Interviewer: The target is a ferritin-like domain-containing protein from Nocardioidaceae.

Target sequence: MSAGTVVEALQDALAGEHAAVYAYGVIGGRLDYGTRYQDLATGLYADHRDRRDALTQYVADAGAEPVAAEAAYELPVAVESDTDAQRLGQQLEDRCSVLYAGVVATATGGPRSFAVEALGGSALAGVEWGAPSTALPGVEQP

Starting nanobody, numbered sequentially: DVQLQASGGGSVQAGGSLRLSCVASQNILRFFILGWYRQVPGSQRERVALIDDGDISYAGSVEGRFTISRDNAKNSIYLQMNNLKPEDSAVYYCRAIKRGVYWGQGTQVTVSS

Predicted complex (target, then binder):
Amino acid sequence: MSAGTVVEALQDALAGEHAAVYAYGVIGGRLDYGTRYQDLATGLYADHRDRRDALTQYVADAGAEPVAAEAAYELPVAVESDTDAQRLGQQLEDRCSVLYAGVVATATGGPRSFAVEALGGSALAGVEWGAPSTALPGVEQP
Amino acid sequence: DVQLQASGGGSVQAGGSLRLSCVASQNILRFFILGWYRQVPGSQRERVALIDDGDISYAGSVEGRFTISRDNAKNSIYLQMNNLKPEDSAVYYCRAIKRGVYWGQGTQVTVSS
Repeated sequence: MSAGTVVEALQDALAGEHAAVYAYGVIGGRLDYGTRYQDLATGLYADHRDRRDALTQYVADAGAEPVAAEAAYELPVAVESDTDAQRLGQQLEDRCSVLYAGVVATATGGPRSFAVEALGGSALAGVEWGAPSTALPGVEQP
Repeated sequence: DVQLQASGGGSVQAGGSLRLSCVASQNILRFFILGWYRQVPGSQRERVALIDDGDISYAGSVEGRFTISRDNAKNSIYLQMNNLKPEDSAVYYCRAIKRGVYWGQGTQVTVSS
């Protein structure tokens, strides 16, 4: 009974991470190897998979059945360009930030500490998506 | 990456005791939750004991008989198991959570009547 609100917040975050893992798989598959955005997407894909696995355990620790991923997700932005990847990446990380803020508001102990770190990670990722894909030192245009 | 090595399992008669150990390859103060889980064949892993910062919790079936503890200097967590029962027979896994989840390889505990 007393853990119902924190379990709901954890389940919401887990559902969000399932969607993020799917979406980052799509972003990573659409971008060219060796580009900054492809590297960012690959790193964030790994990070979101780690969060998904951790949230699955936090929900199980609380005695609830972790919510399962859907077979596929409708993406709010089709990924056909670097600008599409930026938009989708920013939206995913903004949504994750909201979901983790919900966990921070309701949880204590380890689950709260996890959510604080995840919230900060998503804020940083949003900033990284905002930087240009060609941000290389010393490259100038006339 | 994080590695966890569990040890201390074995065979014991009902009413006996065992102490399990789990050594982490990194400073255990960096993890958010440390704990022990157990699994019998054909079942899901079940929680036995957790340390969440200063809060310790136990499954009802082991409360009063099992004690989880840690030694930060040795990067180790322990499970002292007293008054063991045949239903405690399982593979025992240590687990640590930080940004991700890390499991030990497990140690077998067998309690005979």

Designer: All structures and binding outcomes here are computed, and none has been measured.

Interviewer: Would swapping the starting nanobody for the D52S+R95Y variant improve our hit?

Designer: No, a large predicted setback, with no reliable pose. The binder's D52, in CDR2, loses its hydrogen bond to the target's G110 backbone. R95, in CDR3, normally hydrogen-bonds to target Q57 and forms a salt bridge with D61, which uncharged tyrosine cannot do. Either loss could matter.

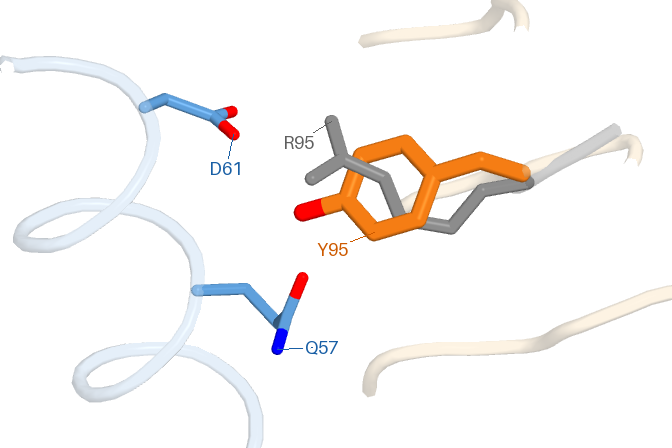
R95Y laid onto the starting pose near target Q57 and D61, with the old side chain gray, the new one orange and target residues blue. Each close-up shows one of several predicted models, with close polar atoms joined by dashes; the description keeps to bonds found in a majority of the models.

Interviewer: Does G100Y make the association less stable?

Designer: Yes, much less stable in the model, which finds no convincing pose. This CDR3 glycine grazes target D50 and A54. A ring may not fit there, or the loop may need glycine's flexibility.

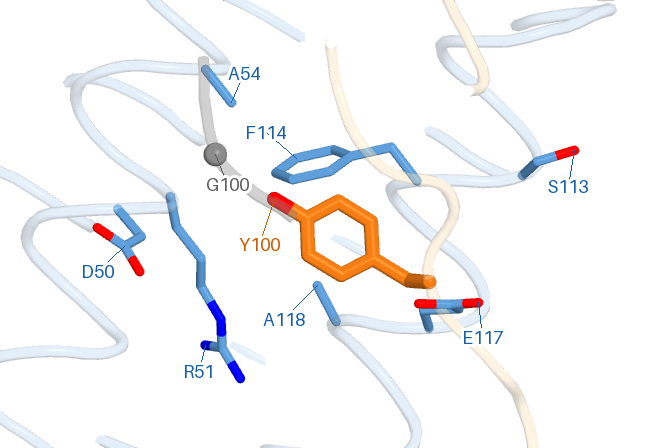
G100Y laid onto the starting pose near target D50, R51 and A54.

Interviewer: Evaluate I33S: better binder, worse or equivalent?

Designer: A far better predicted binder. In CDR1, isoleucine only packs against target Y58, while serine also hydrogen-bonds to it. Binder D52 lets go of target G109 and G110, but binder D53 picks up G109 and S113, and binder R99 pairs with target D47. Both the new bond and this resettling may help. The variant becomes the parent, the design that replacements are made on and compared with.

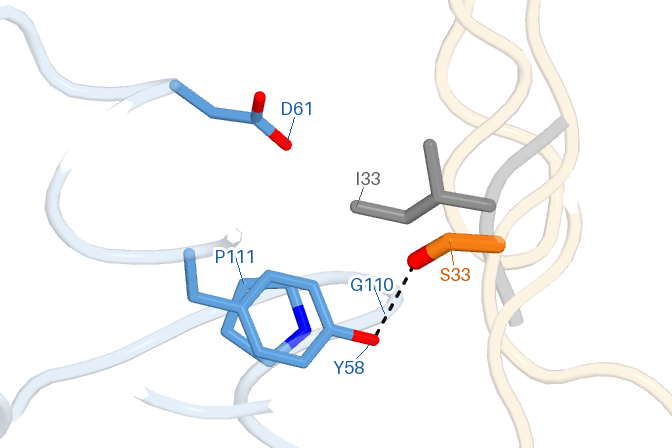
I33S beside target Y58, D61, G110 and P111.

Interviewer: Weaker or stronger: the binder with S33D+D53G?

Designer: Neither, by prediction, so the parent stays. Aspartate keeps serine's contacts with target Y58. Binder position 53 gives up target G109 and S113, while binder D52 regains its bond to the G110 backbone, perhaps compensating.

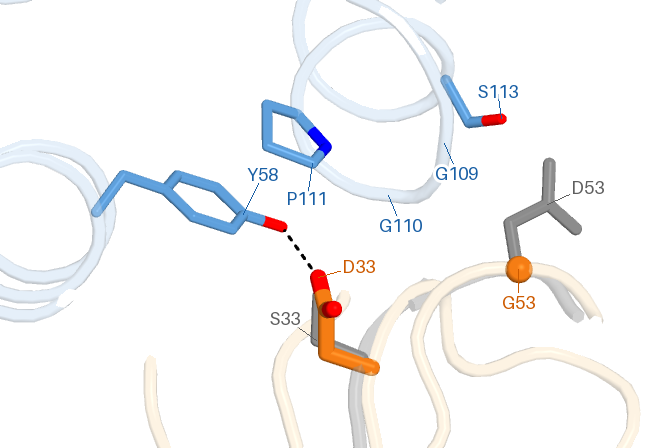
S33D+D53G near target Y58, G109, G110 and S113.

Interviewer: Is D55Y+K98G predicted to strengthen or weaken binding?

Designer: Predicted to weaken it. The binder's D55, in CDR2, brushes target T108 and G109, whereas tyrosine finds no lasting contact. In CDR3, glycine loses K98's faint touch on target E117. Such marginal contacts don't readily explain the drop.

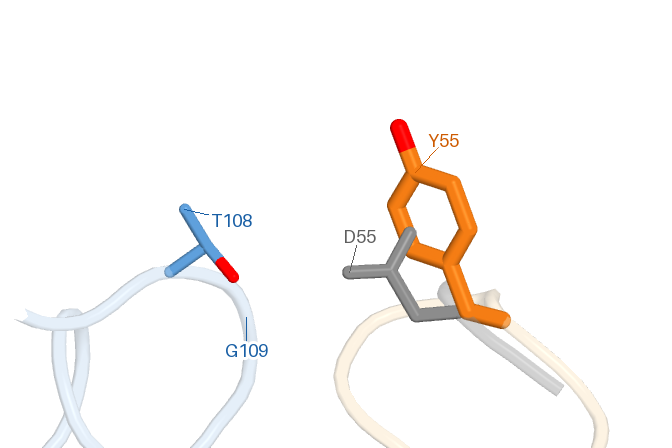
D55Y near target T108 and G109.

Interviewer: Is D55T+V101I likely to strengthen binding?

Designer: No, it probably weakens it greatly, and no dependable pose emerges. Binder D55 is peripheral, but V101 in CDR3 rests against the target's helical D53, A54 and Q57. Isoleucine might crowd that spot, though its effect isn't isolated.

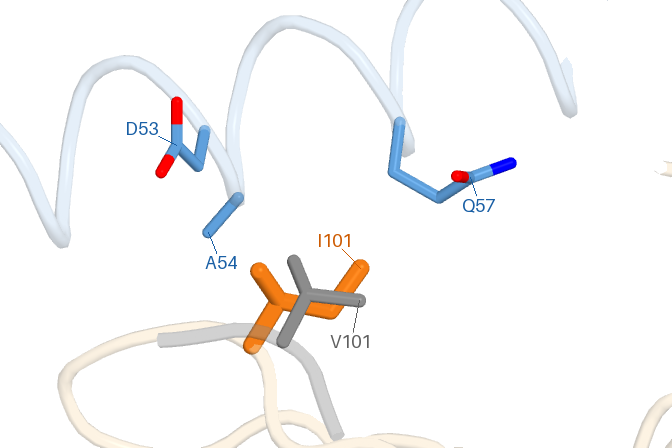
V101I beside target D53, A54 and Q57.

Interviewer: Would swapping the parent for L50H+K98M improve our hit?

Designer: No, it's a predicted lateral change, and we keep the parent. Histidine in CDR2 packs against target D61, which leucine only skims here. Methionine loses lysine's light contact with target E117.

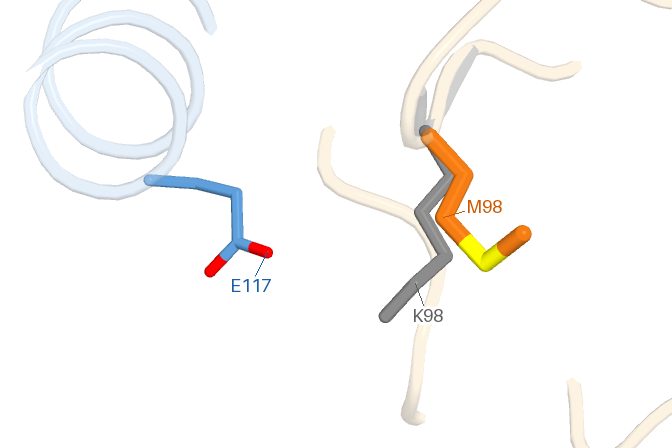
K98M near target E117.

Interviewer: Does F32Y+D53G make the association less stable?

Designer: No, the modelled association becomes more stable, making this the new parent. In CDR1, tyrosine keeps phenylalanine's packing against target G110, S113, F114 and E117, and its hydroxyl adds a hydrogen bond to E117. That plausibly outweighs binder position 53 losing its bond to S113, but the replacements aren't separated.

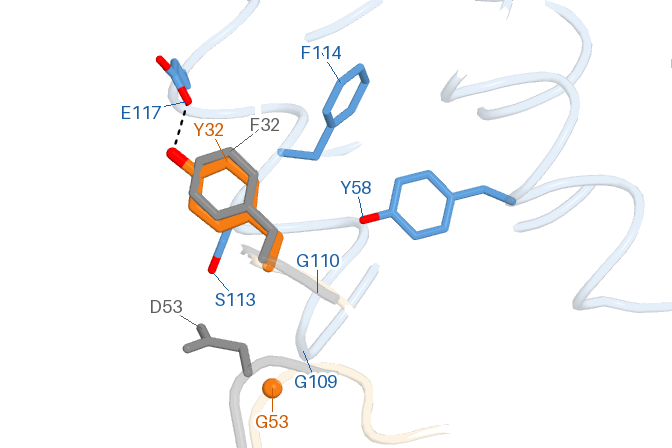
F32Y+D53G near target G109, G110, S113, F114 and E117.

Interviewer: Evaluate V101A: better, worse or equivalent?

Designer: A worse predicted binder. Of target D53, A54 and Q57, alanine reaches only D53. Binder W103 now meets Q57, but apparently cannot make up for valine's two missing methyl groups.

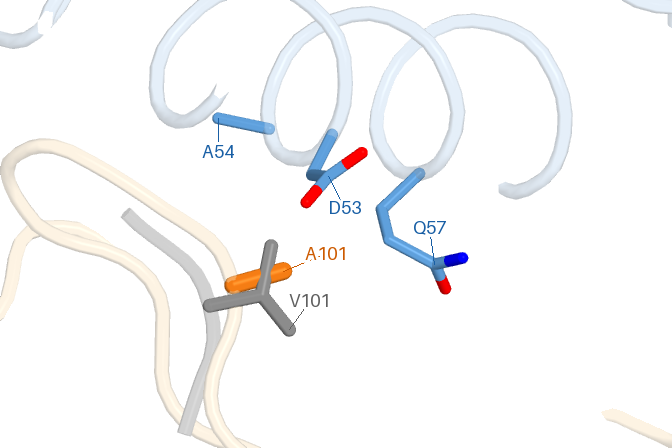
V101A beside target D53, A54 and Q57.

Interviewer: Weaker or stronger with I97L+G100L?

Designer: Much weaker, as computed. In CDR3, L97 adds target A54 to isoleucine's contact with Y58, and L100 presses on target D50. Binder D52 gains G109, yet binder Y32 comes away from G110, S113 and F114. The reshaped loop seems to unseat CDR1.

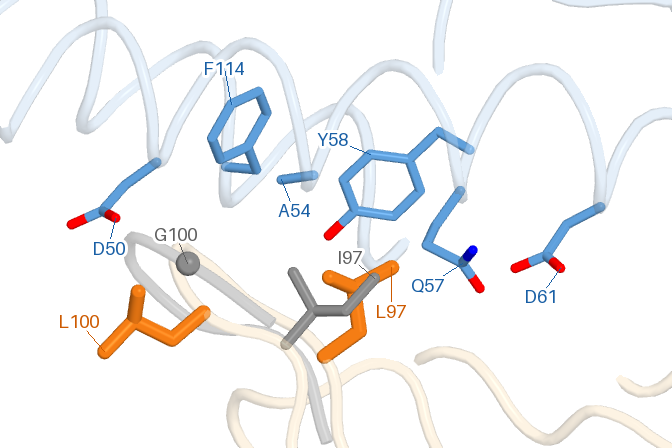
I97L+G100L near target D50, A54, Y58 and F114.

Interviewer: Is I97M predicted to strengthen or weaken binding?

Designer: Predicted to weaken it. Methionine reaches target A54 and Q57 as well as Y58, but binder S33 loses both its bond and its packing with Y58. Compact, branched isoleucine may let the two binder residues share that ring.

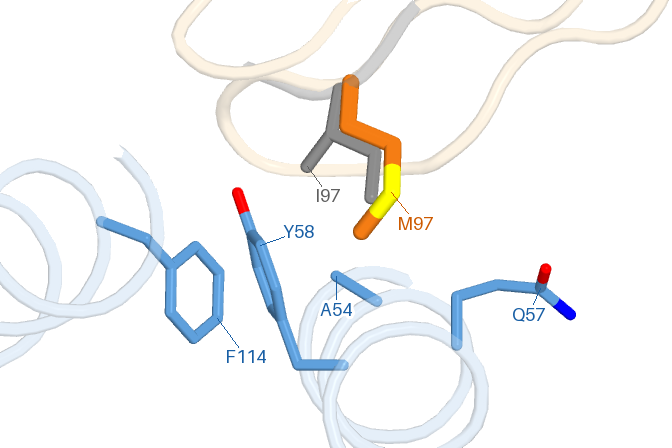
I97M beside target A54, Q57 and Y58.

Interviewer: Is D52Y+I97W likely to strengthen binding?

Designer: No, it probably weakens it sharply, leaving no credible pose. In the parent, binder D52 lies against target P111 and I97 against Y58. Either large ring could overfill its space.

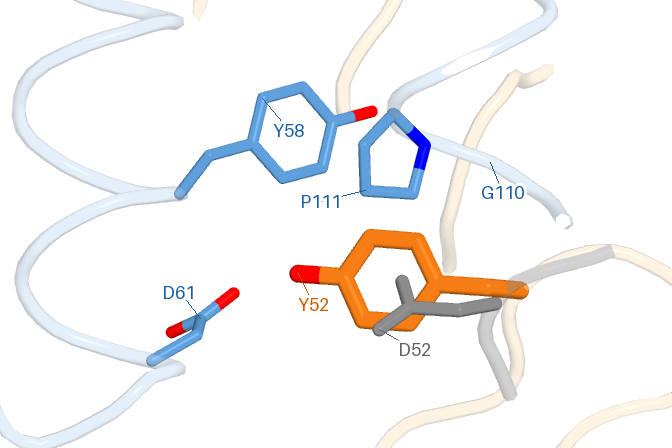
D52Y laid onto the parent's pose near target Y58, D61, G110 and P111.

Interviewer: Would swapping the parent for Y32H+S33D improve our hit?

Designer: No, the prediction is a lateral change, so neither replacement is kept. Histidine retains tyrosine's contacts and adds hydrogen bonds to target S113 and the F114 backbone. Aspartate still bonds to Y58, while binder L50 slips off target D61. Extra hydrogen bonds don't guarantee a gain.

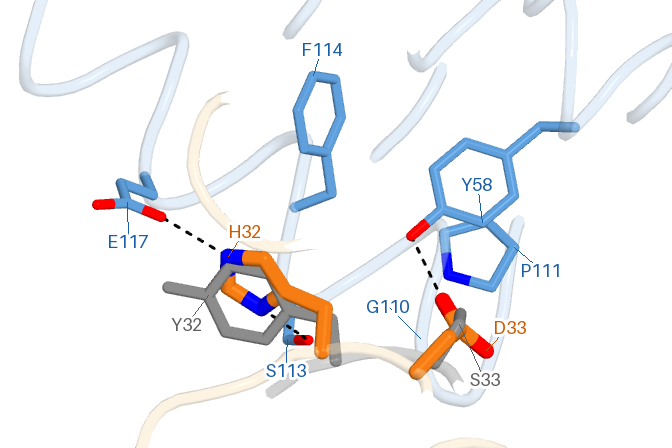
Y32H+S33D near target Y58, S113, F114 and E117.

Interviewer: Does R95Q+I97F make the association less stable?

Designer: Yes, far less stable by prediction, with no settled pose. Glutamine lacks the charge for arginine's salt bridge to target D61, and phenylalanine adds bulk where isoleucine meets Y58. Both are plausible causes.

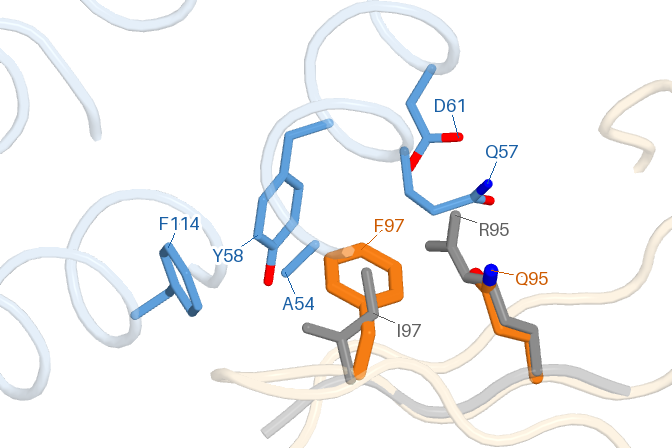
R95Q+I97F laid onto the parent's pose near target Q57, Y58 and D61.

Interviewer: Evaluate Y32L+R95T: better, worse or equivalent?

Designer: A far worse predicted binder, which the model cannot place reliably. Leucine has neither tyrosine's flat ring nor its hydroxyl for target E117. Threonine is short and uncharged, a poor substitute for arginine at target Q57 and D61.

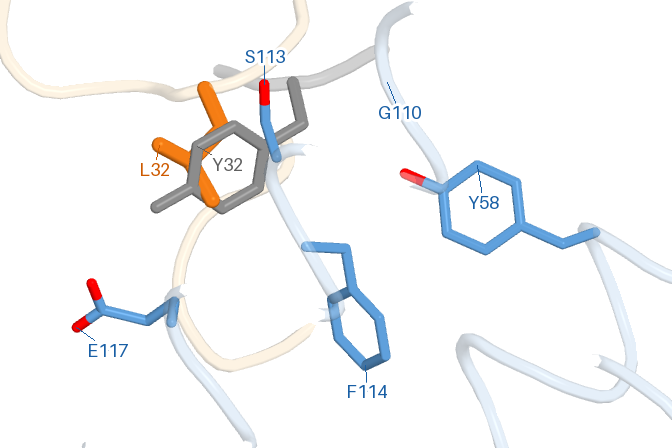
Y32L near target G110, S113, F114 and E117.

Interviewer: Weaker or stronger with Y32R+R95K?

Designer: Much weaker in the prediction, without a trustworthy pose. Both new residues could in principle pair with the target's acids, E117 and D61. Charge alone seems insufficient: the ring at binder position 32, arginine's forked tip at 95, or both may be needed.

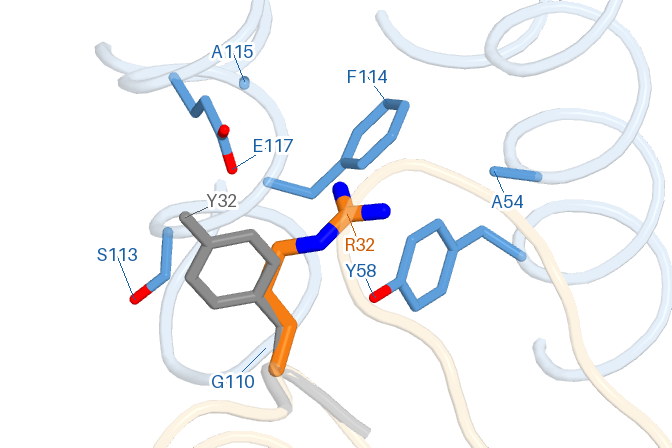
Y32R laid onto the parent's pose near target G110, S113, F114 and E117.

Interviewer: Is I97Q+R99K predicted to strengthen or weaken binding?

Designer: Predicted to weaken it greatly, and the pose is uncertain. Polar glutamine replaces the hydrophobic contact with target Y58, while lysine shortens a CDR3 residue that leans on target E117. I suspect position 97, given the other results there.

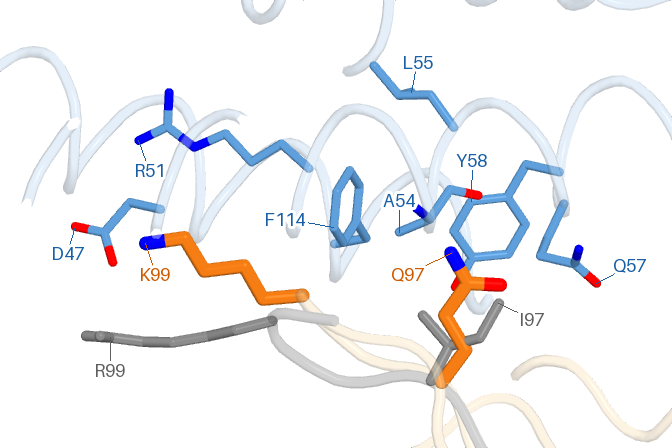
I97Q+R99K laid onto the parent's pose near target D47, R51, Y58 and F114.

Interviewer: Is Y32H+K98R likely to strengthen binding?

Designer: Yes, likely, and both replacements are kept. Histidine again hydrogen-bonds to target S113, E117 and the F114 backbone. In this parent, binder K98 already forms a salt bridge with E117; arginine preserves it and packs against that residue too. Histidine brought no gain alongside S33D, so arginine may contribute, but neither replacement is isolated.

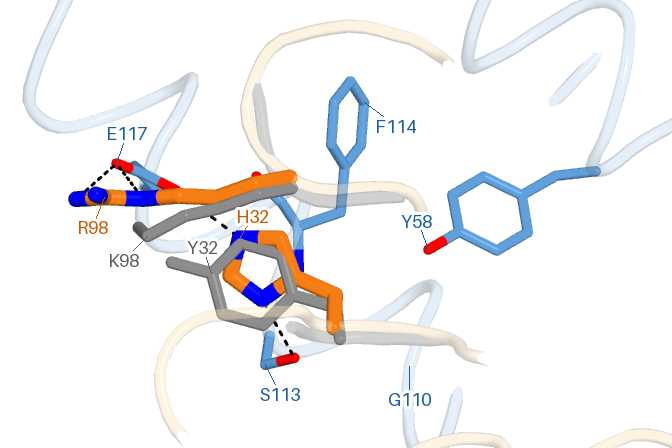
Y32H+K98R near target G110, S113, F114 and E117.

Interviewer: Where does that leave the design?

Designer: That variant is the best overall, carrying F32H, I33S, D53G and K98R. It has a confidently modelled interface and is predicted to bind far better than the start.

Final sequence: DVQLQASGGGSVQAGGSLRLSCVASQNILRFHSLGWYRQVPGSQRERVALIDGGDISYAGSVEGRFTISRDNAKNSIYLQMNNLKPEDSAVYYCRAIRRGVYWGQGTQVTVSS

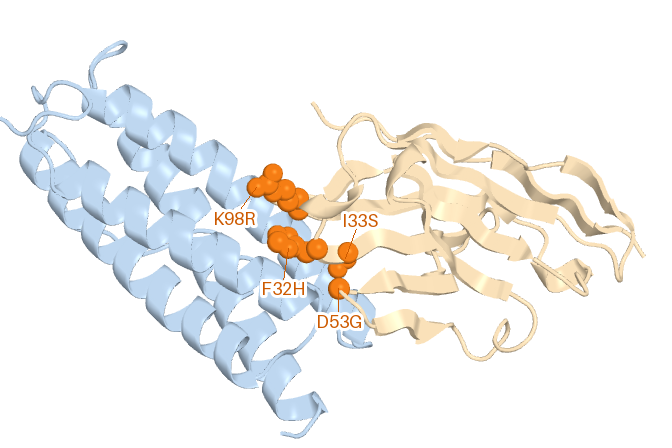
The whole final complex, with the target pale blue, the binder pale orange and side chains that differ from the start as orange spheres.

Interviewer: What does this target want from a binder?

Designer: The predictions favor gripping two helical patches. On the first, target Y58 suits a small hydrogen-bonding residue at binder position 33, such as serine, with isoleucine at 97. Target Q57 and D61 are met by arginine at 95, and framework Y37 also bonds to D61. Valine at 101 fits against target D53, A54 and Q57.

On the second patch, target G110, S113, F114 and E117 favor a ring that can hydrogen-bond at binder position 32, histidine or tyrosine, with arginine at 98 pairing with E117.

The predictions argue against adding bulk at binder position 100, shrinking 101 or lengthening 97. Every variant replacing R95 or V101 also fares worse, though most carry a second replacement. Above all, avoid buying new CDR3 contacts at the cost of those made by CDR1.